# Antibody contacts with a DUF3247 family protein

A glutamate, set in a strand between an arginine and a valine, marks this site on a DUF3247 family protein from Xanthomonadaceae. Neighboring strands, a helical patch and a leucine-bearing loop complete the surface facing an antibody Fv. All structures here are computed, and every verdict on binding comes from a predicted score for the interface, not from measurement.

Target: MSKYADAVHTDPETIAALQAWLPHLPEQAQVLVLLDDGTQVSGTVSVRPTLQTFRDHHEHEGINGVLRLDDLLDPAQQHYIWLDRIREVQPLAPAS

Starting Fv: VH: DVQLQESGPSLVKPSQTLSLTCSVTGDSIGSGIWSWIRKFPGNRLEYMGYVGIFGRTYYNPSLKSRISITRDTSKNQYYLDLNSVTTEDTATYYCANLALDYWGQGTLVTVSA VL: DIVLTQSPATLSVTPGNSVSLSCRASQSVNKKLHWYQQKSHESPRLLIKYSLMRESGIPSRFRGRGRGTRFRLSINSVETEDFGMYFCQQGNIVPPTFGGGTKLEIK

Modelled complex:
């Protein structure tokens, strides 16, 4: 299937910034993700995200990635977050 | 367990810079988002800002350009500098993570001539 | 910023009776509304996260409910250790903001 994204990146500096998130998003980690619009999303990383090639809506190719979080309160609810929208990642305290 | 501890002067004169340190144990500050919050006399709480995992900061617009939050990952500490203080900055200052599930004990800072 | 309005400002109660504290948000915070207790000269203690989840070690007499813009904290059969300040806090949009607090005091 064709993979489309609202934004794609080709500059090495931006791609390196996307890459830098991956060690903070290991599979099964519980995290709070702060988005660039100020929104906070908390959940469990279902699978470690990867950088992949996408096309934007003008058919330009570039790099992005998708983070999938299972919602902290309702695990059947899933959040799909573009890596270039992430402003911060905070590990959450382990549930006792 | 993660523990946070504020340190710094308890008395600062008007127009000076208020400088506080938060020491973190039990986790590396390089992998989290670390905040400063203050509580005024009268129990109003104000979120001041954070420093994130790559050193990026957020500052509450109410503090404009008076605030600076920095960190030193080798010491596992992060810092608050609040410039040009007035008596209205008298408050108890807390360090905390962004999720606000870990708080320091708080330190009262009085701004008085 | 999202404004949180707590009411009442003060609640006087005889131990053994029950109370309900209110928090209203100026815009939806979904379920990202948290409740804290703060006693004199202590840091805030998280009681309820995400509107309804009790933190570890919090007695079952504390119950939260609500979503969107209207939230409540109930304390059934208030005990003497429950007196103090209670704050709501929203964690939906940075900056986190706090309500003005409700003081729970002995009648």
């Amino acid at each position: 299937m064709s993979k489309y994204a609202d934004a794609v990146h080709t500059d090495p500096e931006t791609i390196a910034a996307l890459q830098a998130w991956l060690p903070h998003l290991p599979e099964q980690a519980q995290v709070l993700v702060l988005l660039d619009d100020g929104t906070q999303v908390s959940g469990t990383v279902s699978v470690r995200p990867t950088l992949q090639t996408f096309r934007d809506h003008h058919e330009h190719e570039g790099i992005n990635g998708v983070l999938r979080l299972d919602d902290l309160l309702d695990p059947a609810q899933q959040h799909y977050i573009w890596l270039d929208r992430i402003r911060e990642v905070q590990p959450l305290a382990p549930a006792s | 367990d993660v523990q946070l501890q504020e340190s710094g002067p308890s008395l600062v004169k008007p127009s000076q810079t208020l400088s506080l340190t938060c020491s973190v144990t039990g986790d590396s500050i390089g992998s989290g988002i670390w905040s400063w919050i203050r509580k005024f006399p009268g129990n109003r709480l104000e979120y001041m800002g954070y420093v994130g995992i790559f050193g990026r900061t957020y500052y509450n617009p109410s503090l404009k350009s008076r605030i600076s939050i920095t960190r030193d990952t080798s010491k596992n500490q992060y810092y608050l500098d609040l410039n040009s203080v007035t008596t209205e900055d008298t408050a108890t200052y807390y360090c905390a993570n962004l999720a606000l599930d870990y708080w320091g004990q708080g330190t009262l800072v009085t701004v008085s001539a | 910023d999202i404004v949180l309005t707590q009411s009442p400002a003060t609640l006087s109660v005889t131990p053994g009776n029950s109370v309900s504290l209110s928090c209203r948000a100026s815009q939806s915070v979904n379920k990202k509304l948290h409740w804290y207790q703060q006693k004199s000269h202590e840091s805030p203690r998280l009681l309820i996260k995400y509107s309804l989840m009790r933190e570890s070690g919090i007695p079952s007499r504390f119950r939260g409910r609500g979503r969107g813009t209207r939230f409540r904290l109930s304390i059934n059969s208030v005990e003497t250790e429950d007196f103090g300040m209670y704050f709501c806090q929203q964690g939906n949009i940075v900056p986190p903001t706090f309500g003005g607090g409700t003081k729970l005091e002995i009648k």

Numbering is sequential along each chain. Antibody residues are labeled heavy or light, and all others belong to the target. Each round mutates the reference, the best design so far.

## The Glu88 strand and its flanks

Round 1 changes heavy glycine 52 to asparagine and light lysine 32 to tryptophan, and scores far below the starting reference. Heavy Asn52 hydrogen-bonds to Glu88, which the glycine only grazes, but heavy Ile53 and Arg56 lose their bonds to Glu88 and Arg87, suggesting a displaced loop. Light Trp32 trades a bond to the Gln40 backbone for packing on Val41 and Ser42.

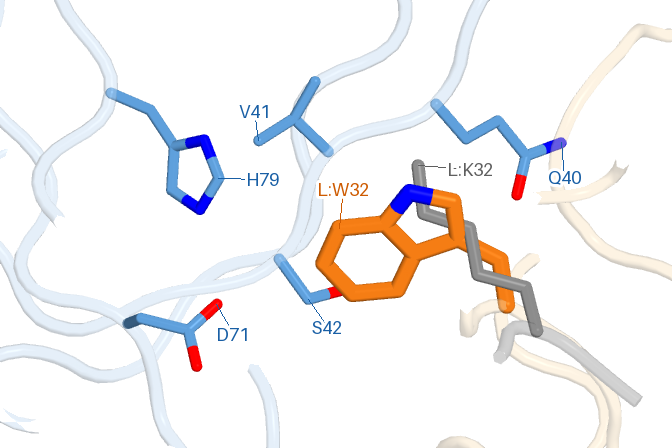
Light lysine 32 to tryptophan near Gln40, Val41 and Ser42, with the old side chain gray, the new one orange and target residues blue. Here and below, any dashes link polar atoms that lie close in one sampled model; the text goes by what most predictions agree on, which may be fewer bonds.

In round 2, heavy tyrosine 50 to phenylalanine with heavy phenylalanine 54 to arginine is a predicted loss. Without its hydroxyl, heavy Phe50 keeps Leu34 but loses Glu88. Heavy Arg54 hardly reaches Ala20 and Trp21, a nonpolar helical patch that probably suits the original ring better than a charge.

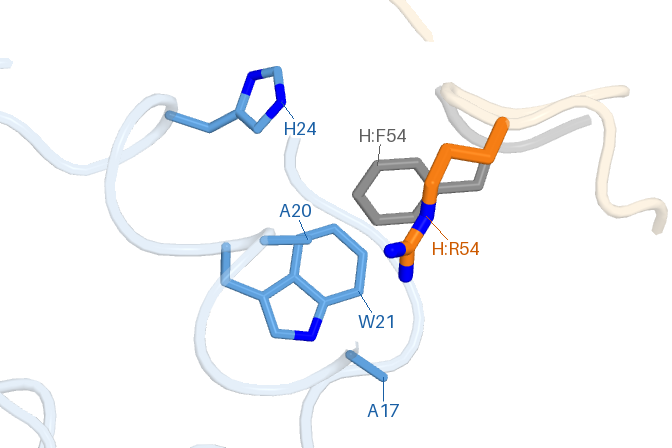
Heavy phenylalanine 54 to arginine beside Ala17, Ala20 and Trp21.

Round 3 takes heavy tyrosine 50 to lysine and heavy asparagine 97 to aspartate, leaving a design much less likely to bind, by the model. The original residues rest on Leu34 and Glu88, and on Gln90, respectively. Two charges may be costly to bury there, but the model finds no reliable pose to confirm this.

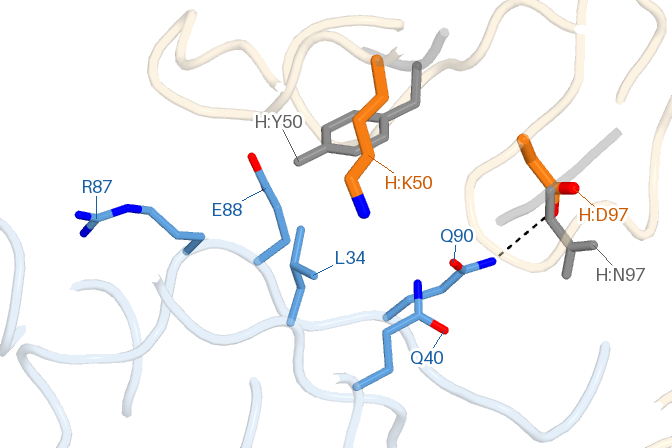
Heavy tyrosine 50 to lysine and asparagine 97 to aspartate, with Leu34, Glu88 and Gln90.

Round 4 changes light lysine 31 and light lysine 32 to tyrosine, and scores above the reference. Light Tyr31 retains the lysine's Leu73 contact while adding packing and a hydrogen bond at Asp71. Light Tyr32 gives up the Gln40 backbone bond, lies against Val41 and Ser42, and bonds to the Ser42 backbone. Rigid rings with hydroxyls plausibly suit this mixed surface better than flexible lysines. Both mutations carry forward.

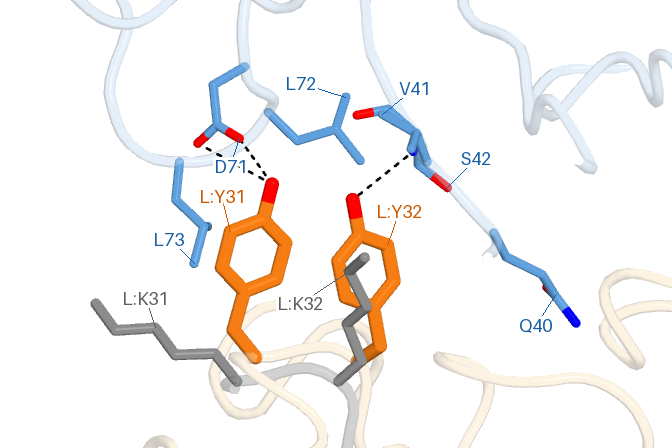
Light lysines 31 and 32 to tyrosine, with Val41, Ser42, Asp71 and Leu73.

Heavy glycine 52 to valine and heavy arginine 56 to glutamine, in round 5, give a large predicted loss. Heavy Arg56 in the reference touches Arg87 and bonds to its backbone despite their like charges. The variant's pose is too uncertain to interpret, though both rounds that enlarge heavy Gly52 fare badly, hinting at little room near Glu88.

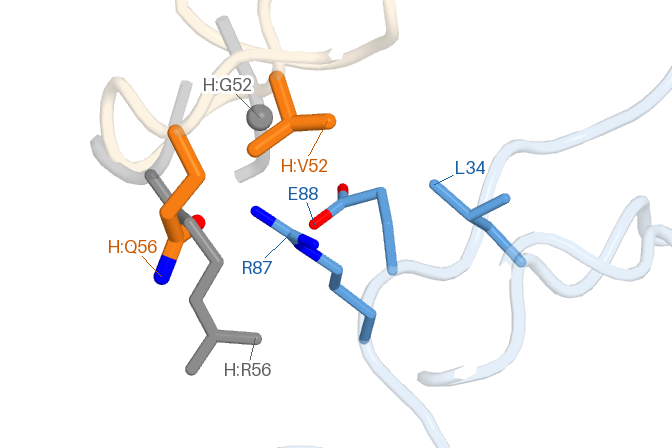
Heavy glycine 52 to valine and arginine 56 to glutamine, with Arg87 and Glu88.

## The helix and the leucine loop

Round 6 pairs heavy phenylalanine 54 to tryptophan with light glycine 91 to tyrosine and is inferior by the score. The larger heavy Trp54 covers the same Ala20 and Trp21, while light Tyr91 gains a backbone hydrogen bond with Gln40. Elsewhere, heavy Ile33 loses its bond to Gln90 and heavy Ile53 leaves His24, so the added bulk may shift the fit.

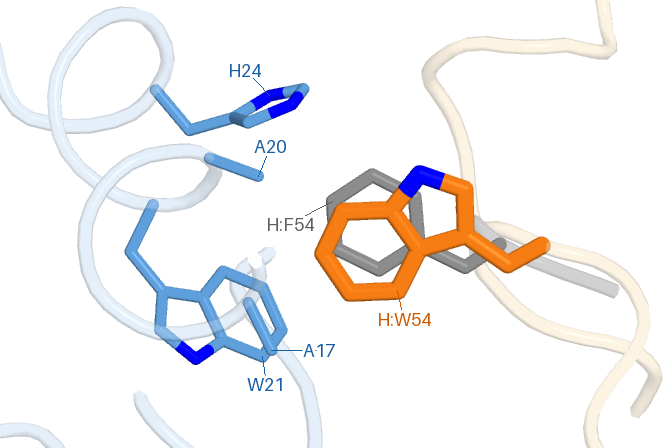
Heavy phenylalanine 54 to tryptophan beside Ala20, Trp21 and His24.

Light tyrosine 50 to phenylalanine and light leucine 52 to phenylalanine, in round 7, are together expected to hurt. Light Phe50 keeps Ser42 and Leu72 and reaches Leu92, but cannot make the tyrosine's hydrogen bond to Ser42, a plausible cost. Light Phe52 merely takes over the leucine's contact with Leu73.

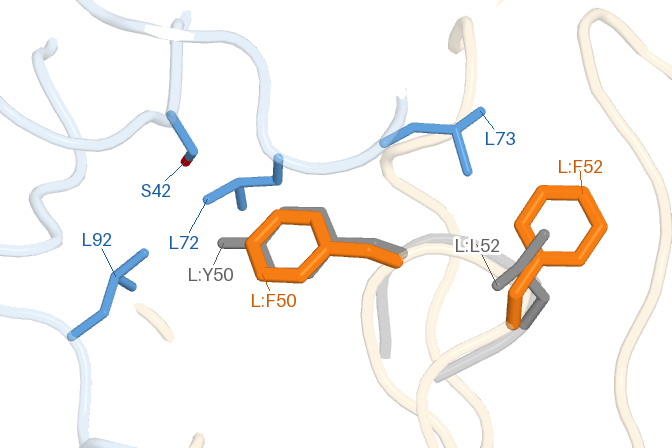
Light tyrosine 50 and leucine 52 to phenylalanine, with Ser42, Leu72, Leu73 and Leu92.

## Around Gln90 and His24

Round 8 changes heavy isoleucine 33 to asparagine and heavy leucine 98 to glutamine, and is far inferior by the score. Heavy Asn33 keeps the backbone bond with Gln90 but loses the packing along Glu88, Val89 and Gln90. Heavy Gln98 touches Gln90 without the leucine's backbone bond. These polar amides may be poor substitutes for hydrocarbon against the strand.

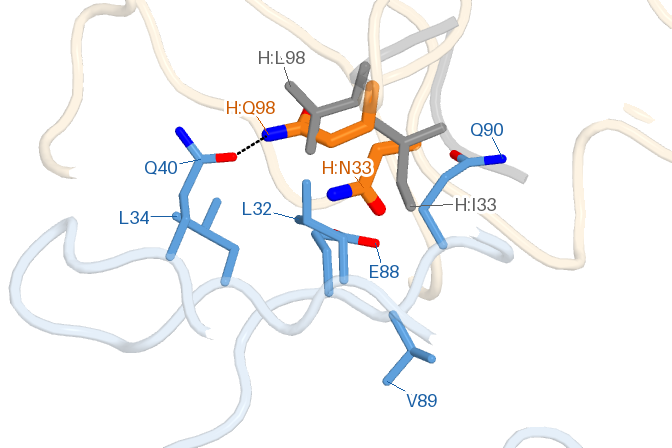
Heavy isoleucine 33 to asparagine and leucine 98 to glutamine, with Glu88, Val89 and Gln90.

With heavy isoleucine 53 to histidine and light leucine 52 to tryptophan, round 9 is less likely to bind, by the model. Heavy His53 keeps His24 and Glu88, adds Trp21 and bonds to the Val89 backbone. Light Trp52 stays on Leu73. The contacts increase and so do not explain the result.

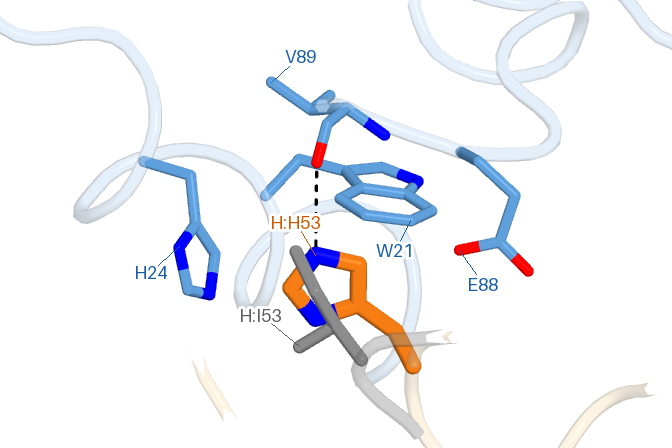
Heavy isoleucine 53 to histidine among Trp21, His24, Glu88 and Val89.

Round 10, heavy serine 31 to tyrosine with heavy leucine 98 to serine, scores below the reference. Heavy Tyr31 reaches His24, whereas the serine only brushes Pro91. Heavy Ser98 loses the backbone bond and nearly all contact with Gln90, again suggesting that a polar residue fills this position less well than leucine.

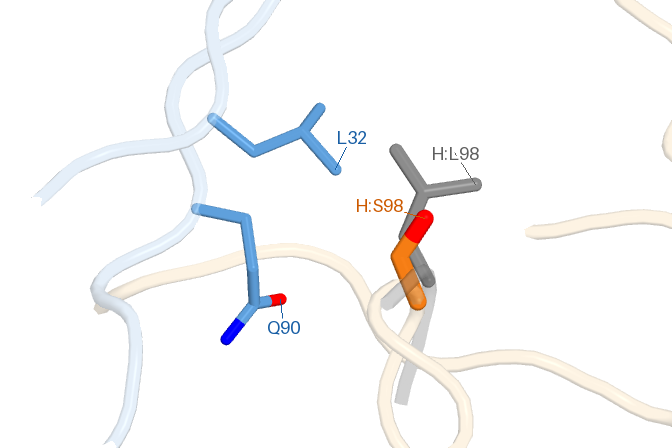
Heavy leucine 98 to serine near Leu32 and Gln90.

## The surface from Ser42 to Asp71

Round 11 combines heavy tyrosine 102 to phenylalanine with light tyrosine 50 to valine, for a large predicted loss. Heavy position 102 is peripheral with either ring. Light Val50 touches Leu73 but gives up Leu72 and both the packing and the bond at Ser42, making it the likelier cause.

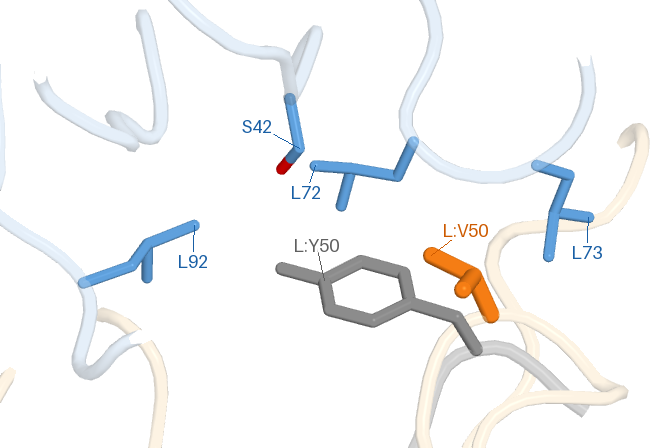
Light tyrosine 50 to valine, with Ser42, Leu72 and Leu73.

In round 12, light tyrosine 31 to methionine and light glycine 91 to alanine are expected to hurt badly. Light Met31 keeps Leu73 but, lacking the ring and hydroxyl, loses Asp71 altogether. Light Ala91, like the glycine, only skims Gln40.

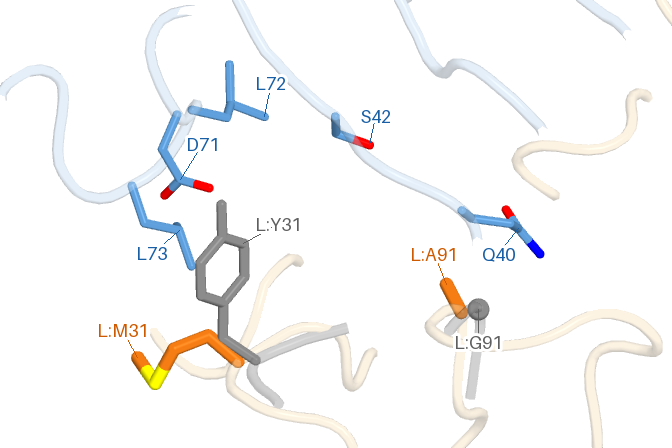
Light tyrosine 31 to methionine and glycine 91 to alanine, with Gln40, Asp71 and Leu73.

## The strand from Arg87 to Pro91

Round 13 changes heavy isoleucine 33 to threonine and light glycine 91 to alanine, and scores about level with the reference, which stays. Heavy Thr33 keeps the Gln90 backbone bond and exchanges its strand packing for a hydrogen bond to Glu88. Light Ala91 again scarcely meets Gln40. Its apparent tolerance here points to light Met31 as the main liability in round 12.

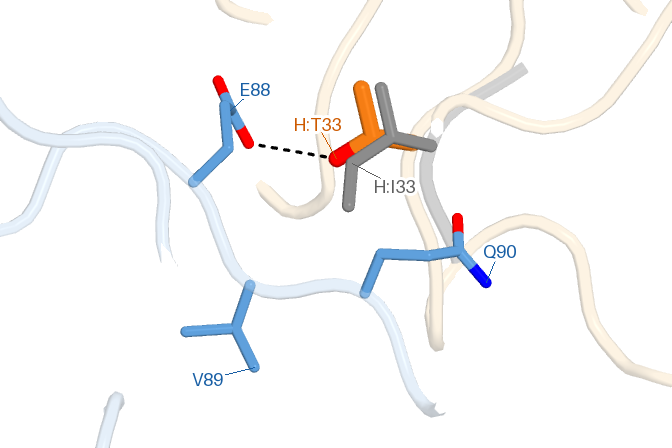
Heavy isoleucine 33 to threonine beside Glu88, Val89 and Gln90.

Heavy isoleucine 33 to valine and heavy isoleucine 53 to leucine make round 14 superior by the score. The smaller heavy Val33 packs only on Glu88 and retains the Gln90 bond. Heavy Leu53 keeps His24 and its backbone bond with Glu88 while adding Trp21 and Val89. Heavy Asn97 and Leu98 also settle against Gln90, suggesting a closer overall fit. The pair enters the reference.

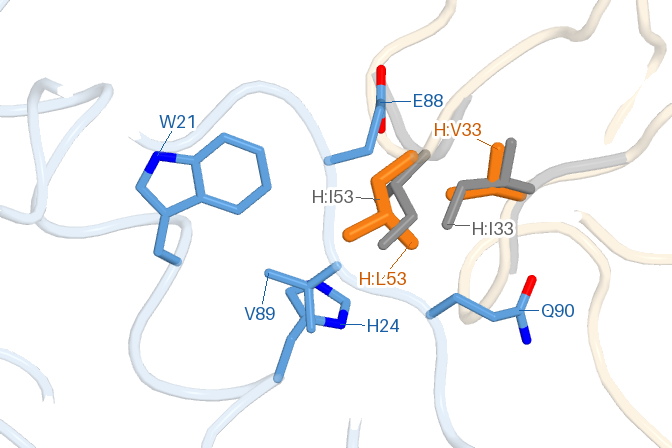
Heavy isoleucine 33 to valine and isoleucine 53 to leucine, with Trp21, His24, Glu88 and Val89.

Round 15 takes heavy glycine 32 to glutamine and light valine 94 to leucine, a predicted gain. Heavy Gln32 bonds to Gln90 and packs on Pro91, both barely within the glycine's reach. Light Leu94 keeps Leu34 and the backbone pairing with Gly38, and trades Gln40 for packing on Gly38 and Arg87. The longer side chains plausibly outweigh losses elsewhere, including heavy Leu98's bond to Gln90. Both are retained.

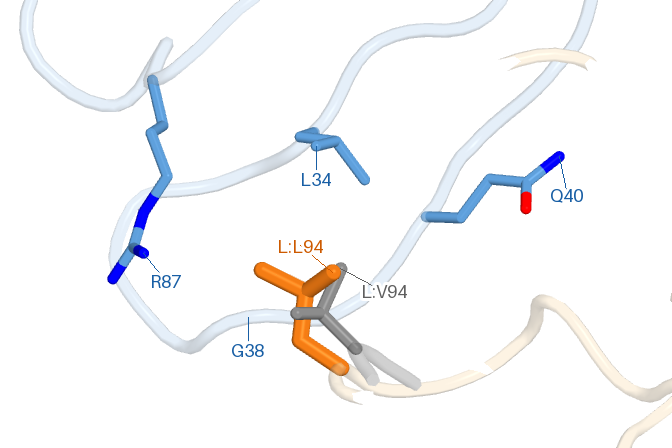
Light valine 94 to leucine, with Leu34, Gly38, Gln40 and Arg87.

## The whole interface

The round 15 design, combining the mutations of rounds 4, 14 and 15, is the best overall. It scores far above the start, and its interface is confidently predicted.

Final Fv: VH: DVQLQESGPSLVKPSQTLSLTCSVTGDSIGSQVWSWIRKFPGNRLEYMGYVGLFGRTYYNPSLKSRISITRDTSKNQYYLDLNSVTTEDTATYYCANLALDYWGQGTLVTVSA VL: DIVLTQSPATLSVTPGNSVSLSCRASQSVNYYLHWYQQKSHESPRLLIKYSLMRESGIPSRFRGRGRGTRFRLSINSVETEDFGMYFCQQGNILPPTFGGGTKLEIK

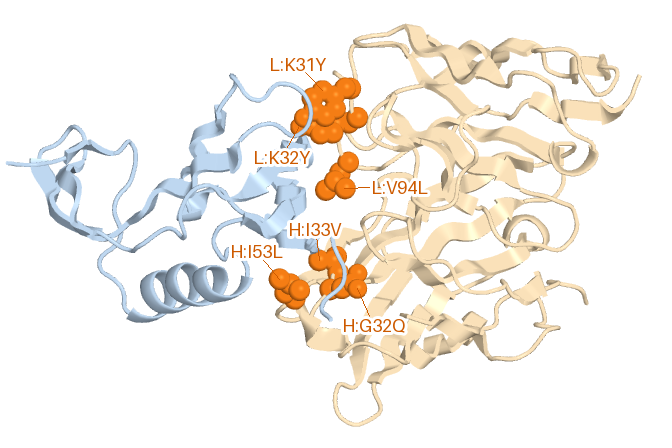
The final complex, with the target pale blue, the antibody pale orange and side chains that differ from the start as orange spheres.

Because mutations come in pairs, single-position preferences are inferences. On the light chain, the predictions favor tyrosines at 31, 32 and 50, which combine packing with hydrogen bonds to Asp71 and Ser42. Light Asn92 and Leu94 pair with the Gln40 and Gly38 backbones, and the leucine also covers Leu34.

On the heavy chain, they favor a small branched residue at 33 and glutamine at 32 along Glu88 to Pro91. Tyr50 and Leu98 pack on Leu34, Leu53 bridges His24 and Val89, and Phe54 covers Ala20 and Trp21.

The predictions argue against enlarging heavy Gly52, placing charges at heavy 50, 54 or 97, making heavy 98 polar, or removing the hydroxyls of light Tyr31 and Tyr50. Larger rings at heavy 54 or light 52 reach no new target residues and appear only in lower-scoring designs.